# Minibinder interface on a DUF86 domain-containing protein

The binder covered a mostly helical surface of a DUF86 domain-containing protein from the Patescibacteria group, where a nonpolar patch lay among aspartates, lysines and asparagines. All structures and binding effects described here were computed and would need to be confirmed by experiment.

Target sequence: MTNKGVIEIKISSIQEYLKILEDNYKQRSQKEIEDDLFLKTSLERHLYLLTQEVIDLAEIIISYRDFRRPDSYSEAFEILKENTIISVDLMKKMIDMVGFRNKIAHDYKKLKFDVVYNVLQNDLEDVKEFVNNIQTALFL

Starting 72-residue binder: MEFSEEDRERIRELLRELEEAFDAGDEDAKWEAFYELREILNREGMRISAMMLFNPAGKGEHEMRKIREAIR

Each design carried mutations to the binder and was compared with the parent sequence, meaning the best one up to that point.

## The charged rim

The first design changed aspartate 28 to glutamine and arginine 47 to lysine, and predicted affinity fell sharply. In the parent, Asp28 on helix 2 formed a salt bridge with target Lys112, while the loop residue Arg47 paired with target Asp123 and Asp126. Glutamine removed a charge and lysine offered fewer hydrogen-bond donors, but the complex could not be modelled reliably enough to tell which mattered.

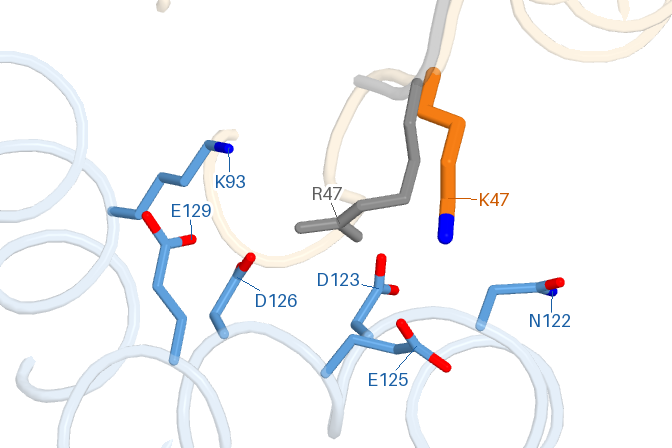
Arginine 47 to lysine near target Lys93, Asp123 and Asp126, with the old side chain gray, the new one orange and target residues blue. Dashes in these pictures mark polar contacts in a single prediction; the description keeps to bonds found in a majority of the models.

Aspartate 28 to arginine with glutamate 63 to alanine was predicted to be very harmful. No reliable binding position emerged. Alanine removed a negative charge from helix 4 near target Asp89, but arginine put a positive one opposite target Lys112, plausibly turning attraction into repulsion.

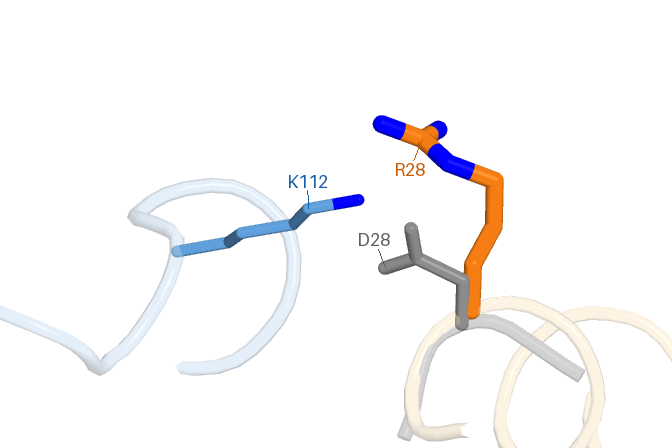
Aspartate 28 to arginine beside target Lys112, overlaid on the parent's pose.

Changing aspartate 28 to glutamate and arginine 47 to lysine was expected to hurt. Glu28 kept the salt bridge to target Lys112, whereas Lys47 made no lasting contact, and binder Phe54 lost touch with target Val119. Positive charge alone apparently did not reproduce arginine's interactions, although the glutamate may also have contributed.

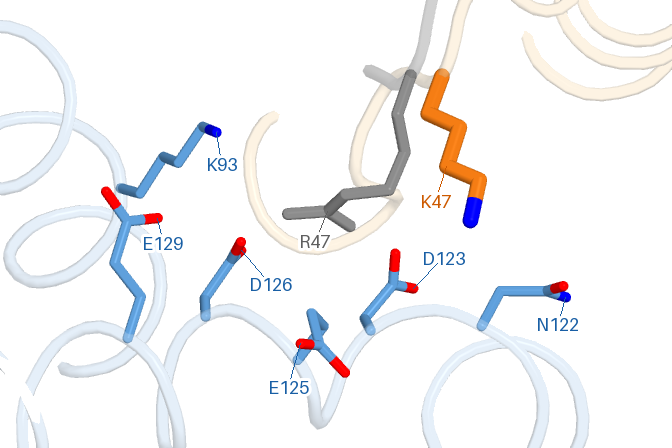
Arginine 47 to lysine near target Asn122, Asp123 and Asp126.

## Helices 2 and 3 and the nonpolar patch

With methionine 52 to tryptophan, predicted affinity dropped steeply. Met52, on helix 3, had only grazed target Asp96, and the variant could not be docked with confidence. A large ring may have been hard to accommodate there.

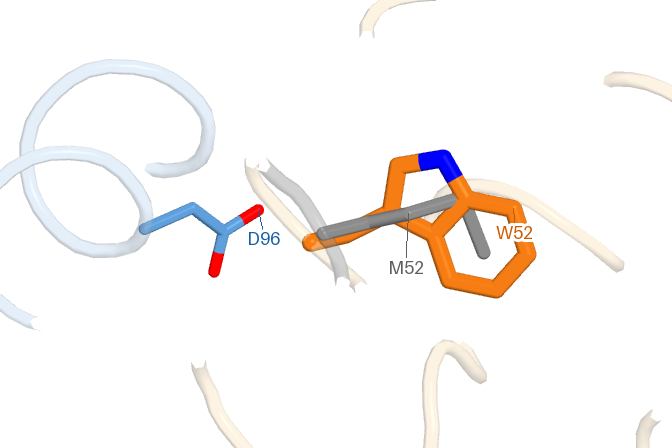
Methionine 52 to tryptophan beside target Asp96.

Arginine 38 to glutamine was predicted to be harmless, with no clear gain. This helix 2 position kept its hydrogen bond to target Asn118 but gave up contact with Asn122 and a salt bridge to Asp123. Binder Trp31 gained contacts with target Lys112 and Asp114, perhaps compensating. The parent sequence was retained.

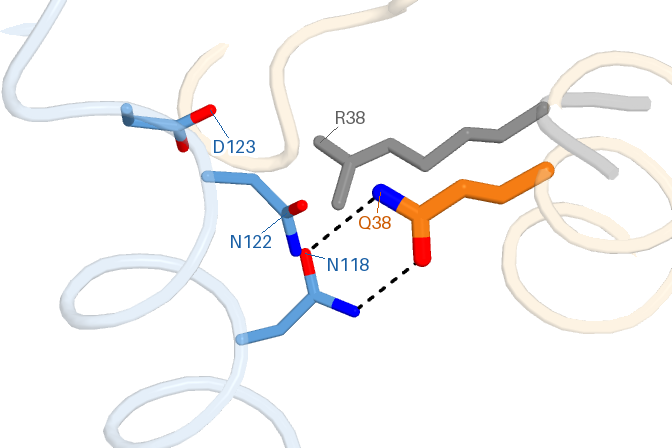
Arginine 38 to glutamine near target Asn118, Asn122 and Asp123.

The next design combined methionine 51 to tryptophan with glutamate 63 to glutamine, and predicted affinity rose greatly. Met51, on helix 3, had rested against target Asp96, Met97 and Phe100. Tryptophan kept these partners, extended to Val119, Asp123 and Asp126, and hydrogen-bonded to Asp126 and the Asp123 backbone. A broad ring bearing an NH group seemed well suited to a nonpolar patch with an acidic edge. Gln63 only brushed target Lys93, but it removed the like-charge pairing with Asp89, so either mutation could have contributed. This design became the parent sequence.

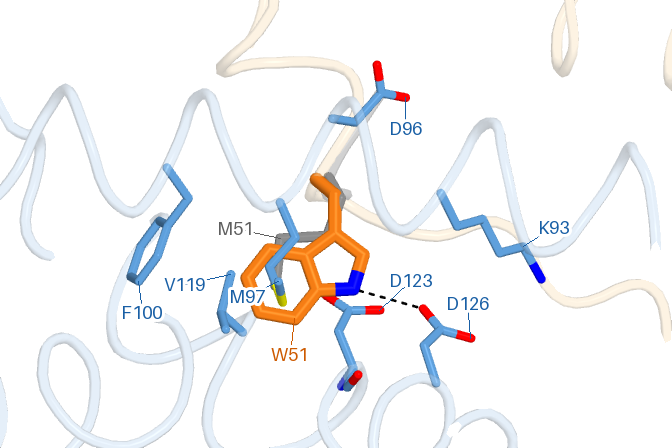
Methionine 51 to tryptophan among target Asp96, Met97, Phe100, Val119, Asp123 and Asp126.

Phenylalanine 54 to isoleucine left predicted affinity about level. The smaller side chain on helix 3 still met target Phe100, Lys103, Leu111 and Val115, though no longer Gly99, suggesting that an aromatic ring was dispensable. The mutation was not carried forward.

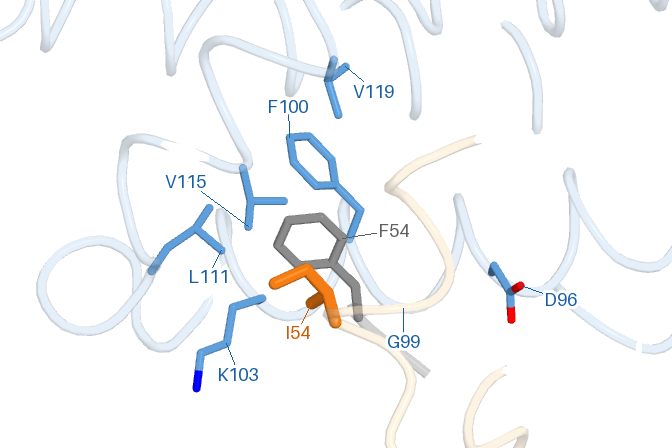
Phenylalanine 54 to isoleucine among target Gly99, Phe100, Lys103, Leu111 and Val115.

Phenylalanine 34 to proline together with alanine 50 to lysine was expected to hurt badly. Phe34 had lightly touched target Asn118, and the Ala50 backbone had hydrogen-bonded to target Asp123. The variant's placement was uncertain. Proline could have disrupted helix 2, and lysine may have been too long for a position so near the target.

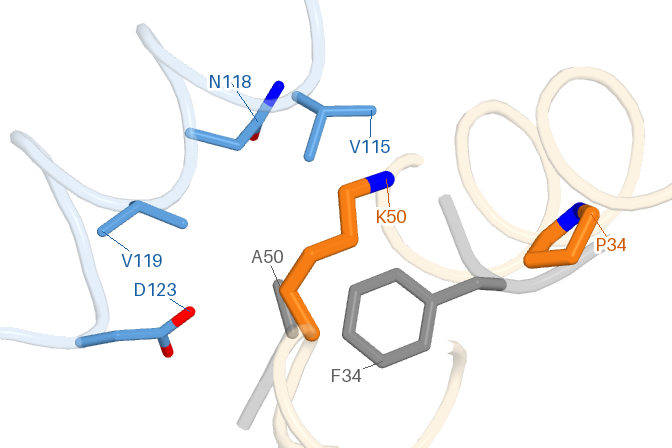
Alanine 50 to lysine and phenylalanine 34 to proline near target Val115, Asn118, Val119 and Asp123.

Predicted affinity fell heavily for tryptophan 51 to glutamine with leucine 53 to histidine, and no dependable complex was obtained. Glutamine lacked the ring that had covered target Met97, Phe100 and Val119, while histidine made a marginal contact with target Val115 more polar. The loss of nonpolar surface on helix 3 was a likely cause.

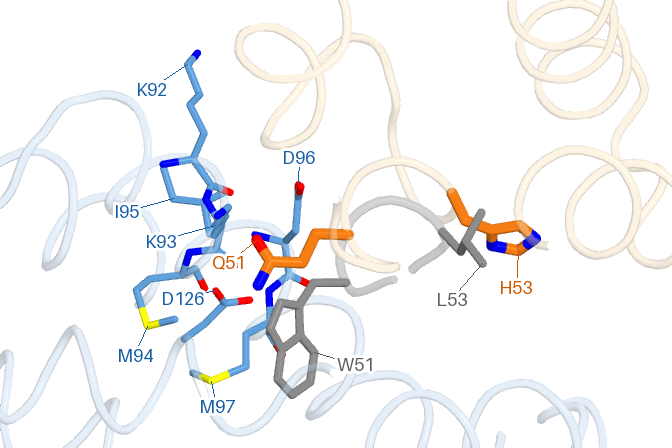
Tryptophan 51 to glutamine and leucine 53 to histidine near target Asp96, Met97 and Asp126, overlaid on the parent's pose.

## The asparagine and lysine edge

Aspartate 28 to isoleucine, paired with phenylalanine 34 to leucine, was predicted to be strongly harmful. Neither new residue held a contact with the target. The salt bridge to target Lys112 was the clearest loss, though removing the Phe34 ring might also have disturbed the binder's own packing.

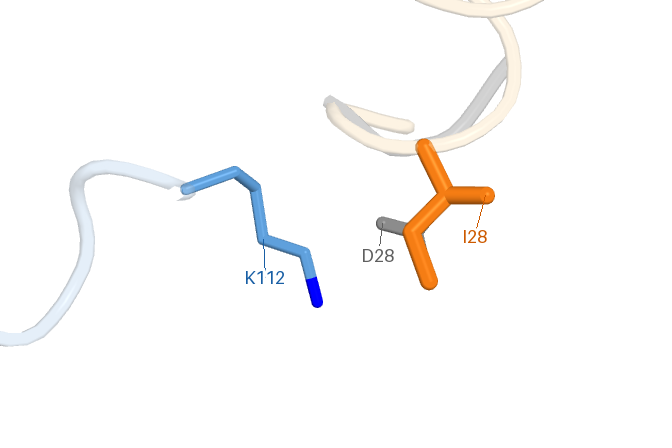
Aspartate 28 to isoleucine beside target Lys112.

A design with arginine 38 to glutamine and arginine 72 to glutamine was predicted to be helpful, and it became the parent sequence. Gln38 again kept only the hydrogen bond to target Asn118. Binder Ala50 and Leu53 settled against target Asn118 and Val115, respectively. Position 72, at the binder's C terminus, had no persistent contact in either form. Since Gln38 alone had been neutral in an earlier parent, the contacts did not establish the source of the gain.

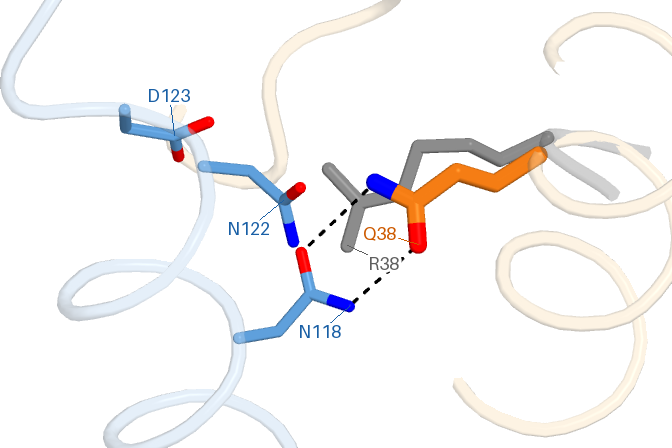
Arginine 38 to glutamine facing target Asn118, Asn122 and Asp123.

When aspartate 28 went to glutamate and tryptophan 51 to tyrosine, predicted affinity fell a long way. Glu28 preserved the salt bridge to target Lys112. Tyr51 covered much of the same patch as tryptophan, but lost contact with target Thr51 and Lys93, along with the hydrogen bonds to Asp123 and Asp126. This suggested that tryptophan's shape and bonding geometry mattered, although the mutation was not tested alone.

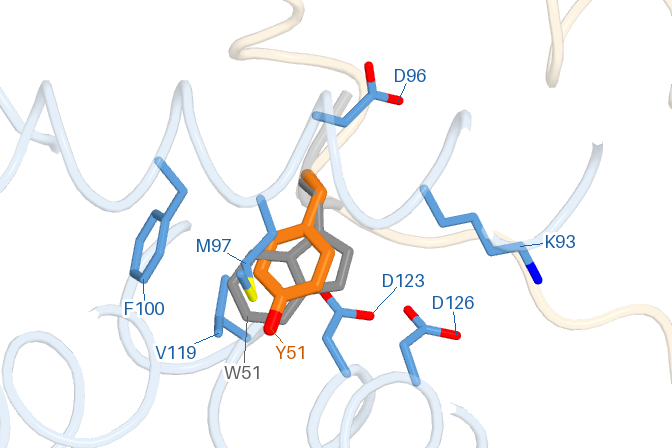
Tryptophan 51 to tyrosine among target Asp96, Met97, Phe100, Val119, Asp123 and Asp126.

Phenylalanine 34 to asparagine with glutamine 38 to aspartate was expected to hurt severely. The model gave no trustworthy arrangement of the chains. Aspartate, shorter and negatively charged, may have lost Gln38's hydrogen bond to target Asn118 and been repelled by Asp123. Asparagine also removed a large nonpolar group from helix 2.

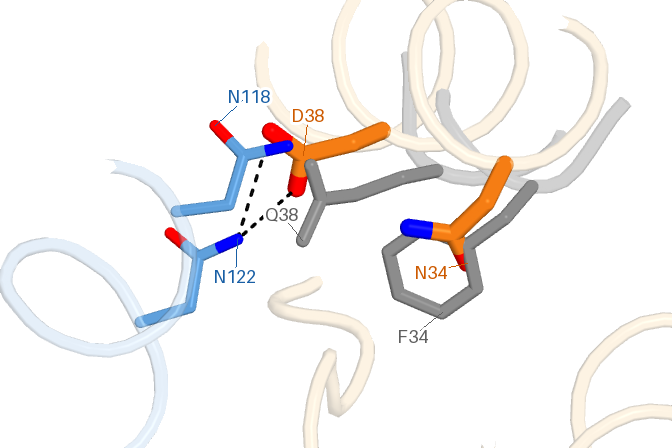
Glutamine 38 to aspartate and phenylalanine 34 to asparagine near target Asn118 and Asn122.

## Helix 3 and its flanks

Combining aspartate 28 to glutamate with methionine 52 to tryptophan lowered predicted affinity. Trp52 now lay against target Asp96, but Glu28 only skimmed target Lys112, without a salt bridge. Binder Ala50 and His62 also lost their packing against target Asn118 and Asp89, respectively. The added bulk may have shifted the binder at the expense of contacts elsewhere.

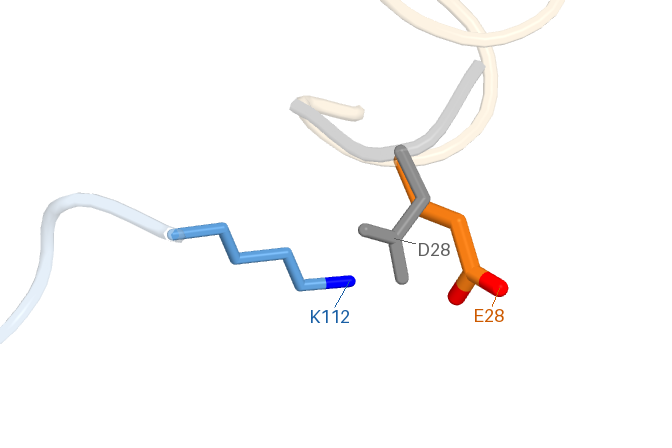
Aspartate 28 to glutamate beside target Lys112.

Phenylalanine 54 to methionine was expected to help. Methionine met the same target residues as the ring had: Phe100, Lys103, Leu111 and Val115. Nearby, binder Met52 closed onto target Asp96, and binder Asn55 onto target Gly99. A flexible, unbranched chain may have let helix 3 sit more snugly than phenylalanine or isoleucine allowed. This design became the parent sequence.

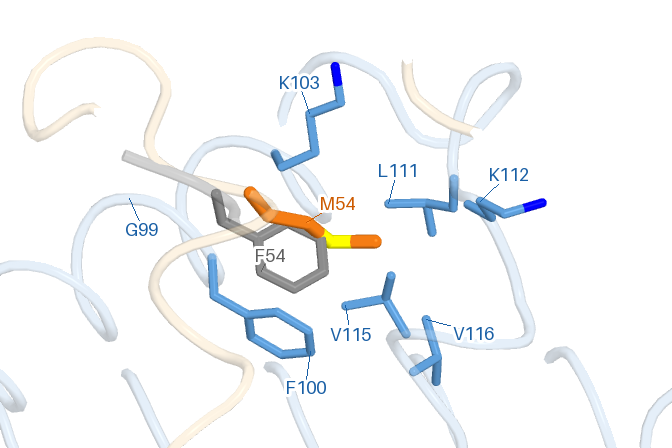
Phenylalanine 54 to methionine among target Gly99, Phe100, Lys103, Leu111 and Val115.

Methionine 52 to glutamate was predicted to be highly harmful. The new side chain still touched target Asp96, but now brought a negative charge against it, probably causing repulsion. Farther away, binder Trp31 lost its packing against target Lys112, Asp114 and Asn118, and new contacts from binder Tyr35 and Arg47 apparently did not make up the difference.

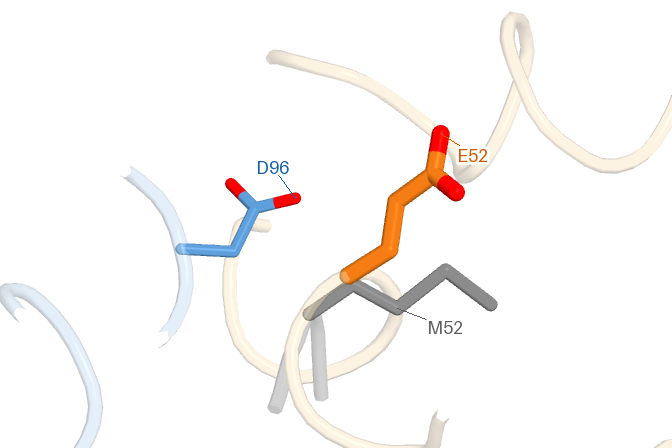
Methionine 52 to glutamate beside target Asp96.

## The whole interface

The best design overall carried Gln38, Trp51, Met54, Gln63 and Gln72. It was modelled with a confident interface and was predicted to bind far better than the starting binder.

Final sequence: MEFSEEDRERIRELLRELEEAFDAGDEDAKWEAFYELQEILNREGMRISAWMLMNPAGKGEHQMRKIREAIQ

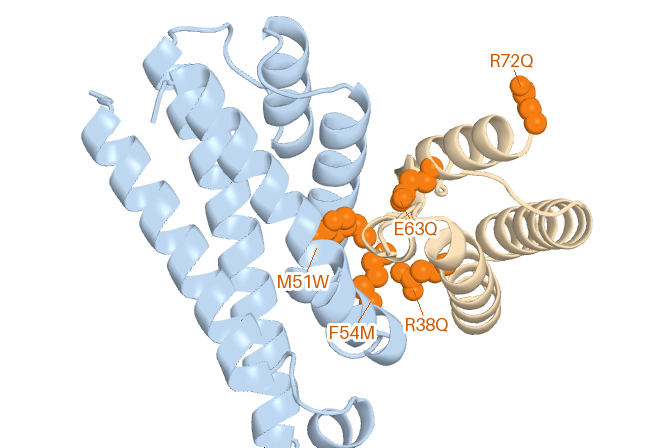
The final complex, with the target pale blue, the binder pale orange and side chains that differ from the start shown as orange spheres.

The predictions favored a nonpolar center on binder helix 3. Tryptophan at position 51 covered target Met97, Phe100 and Val119 while hydrogen-bonding to Asp126, and methionine at 54 fitted against target Phe100, Leu111 and Val115. Beside them, methionine at 52 suited target Asp96 better than a bulky or acidic residue.

Around that center, the favored binder kept aspartate at 28 for target Lys112, arginine at 47 for target Asp126, a hydrogen-bonding glutamine at 38 for target Asn118, and a neutral residue at 63 near target Asp89. Binder Trp31, Ser49, Asn55 and His62 also made contacts but were never varied. The clearest things to avoid were tryptophan or glutamate at 52. On the weaker evidence of paired mutations, the predictions also disfavored replacing Asp28, Phe34, Arg47 or Trp51, and placing aspartate at 38, lysine at 50 or histidine at 53.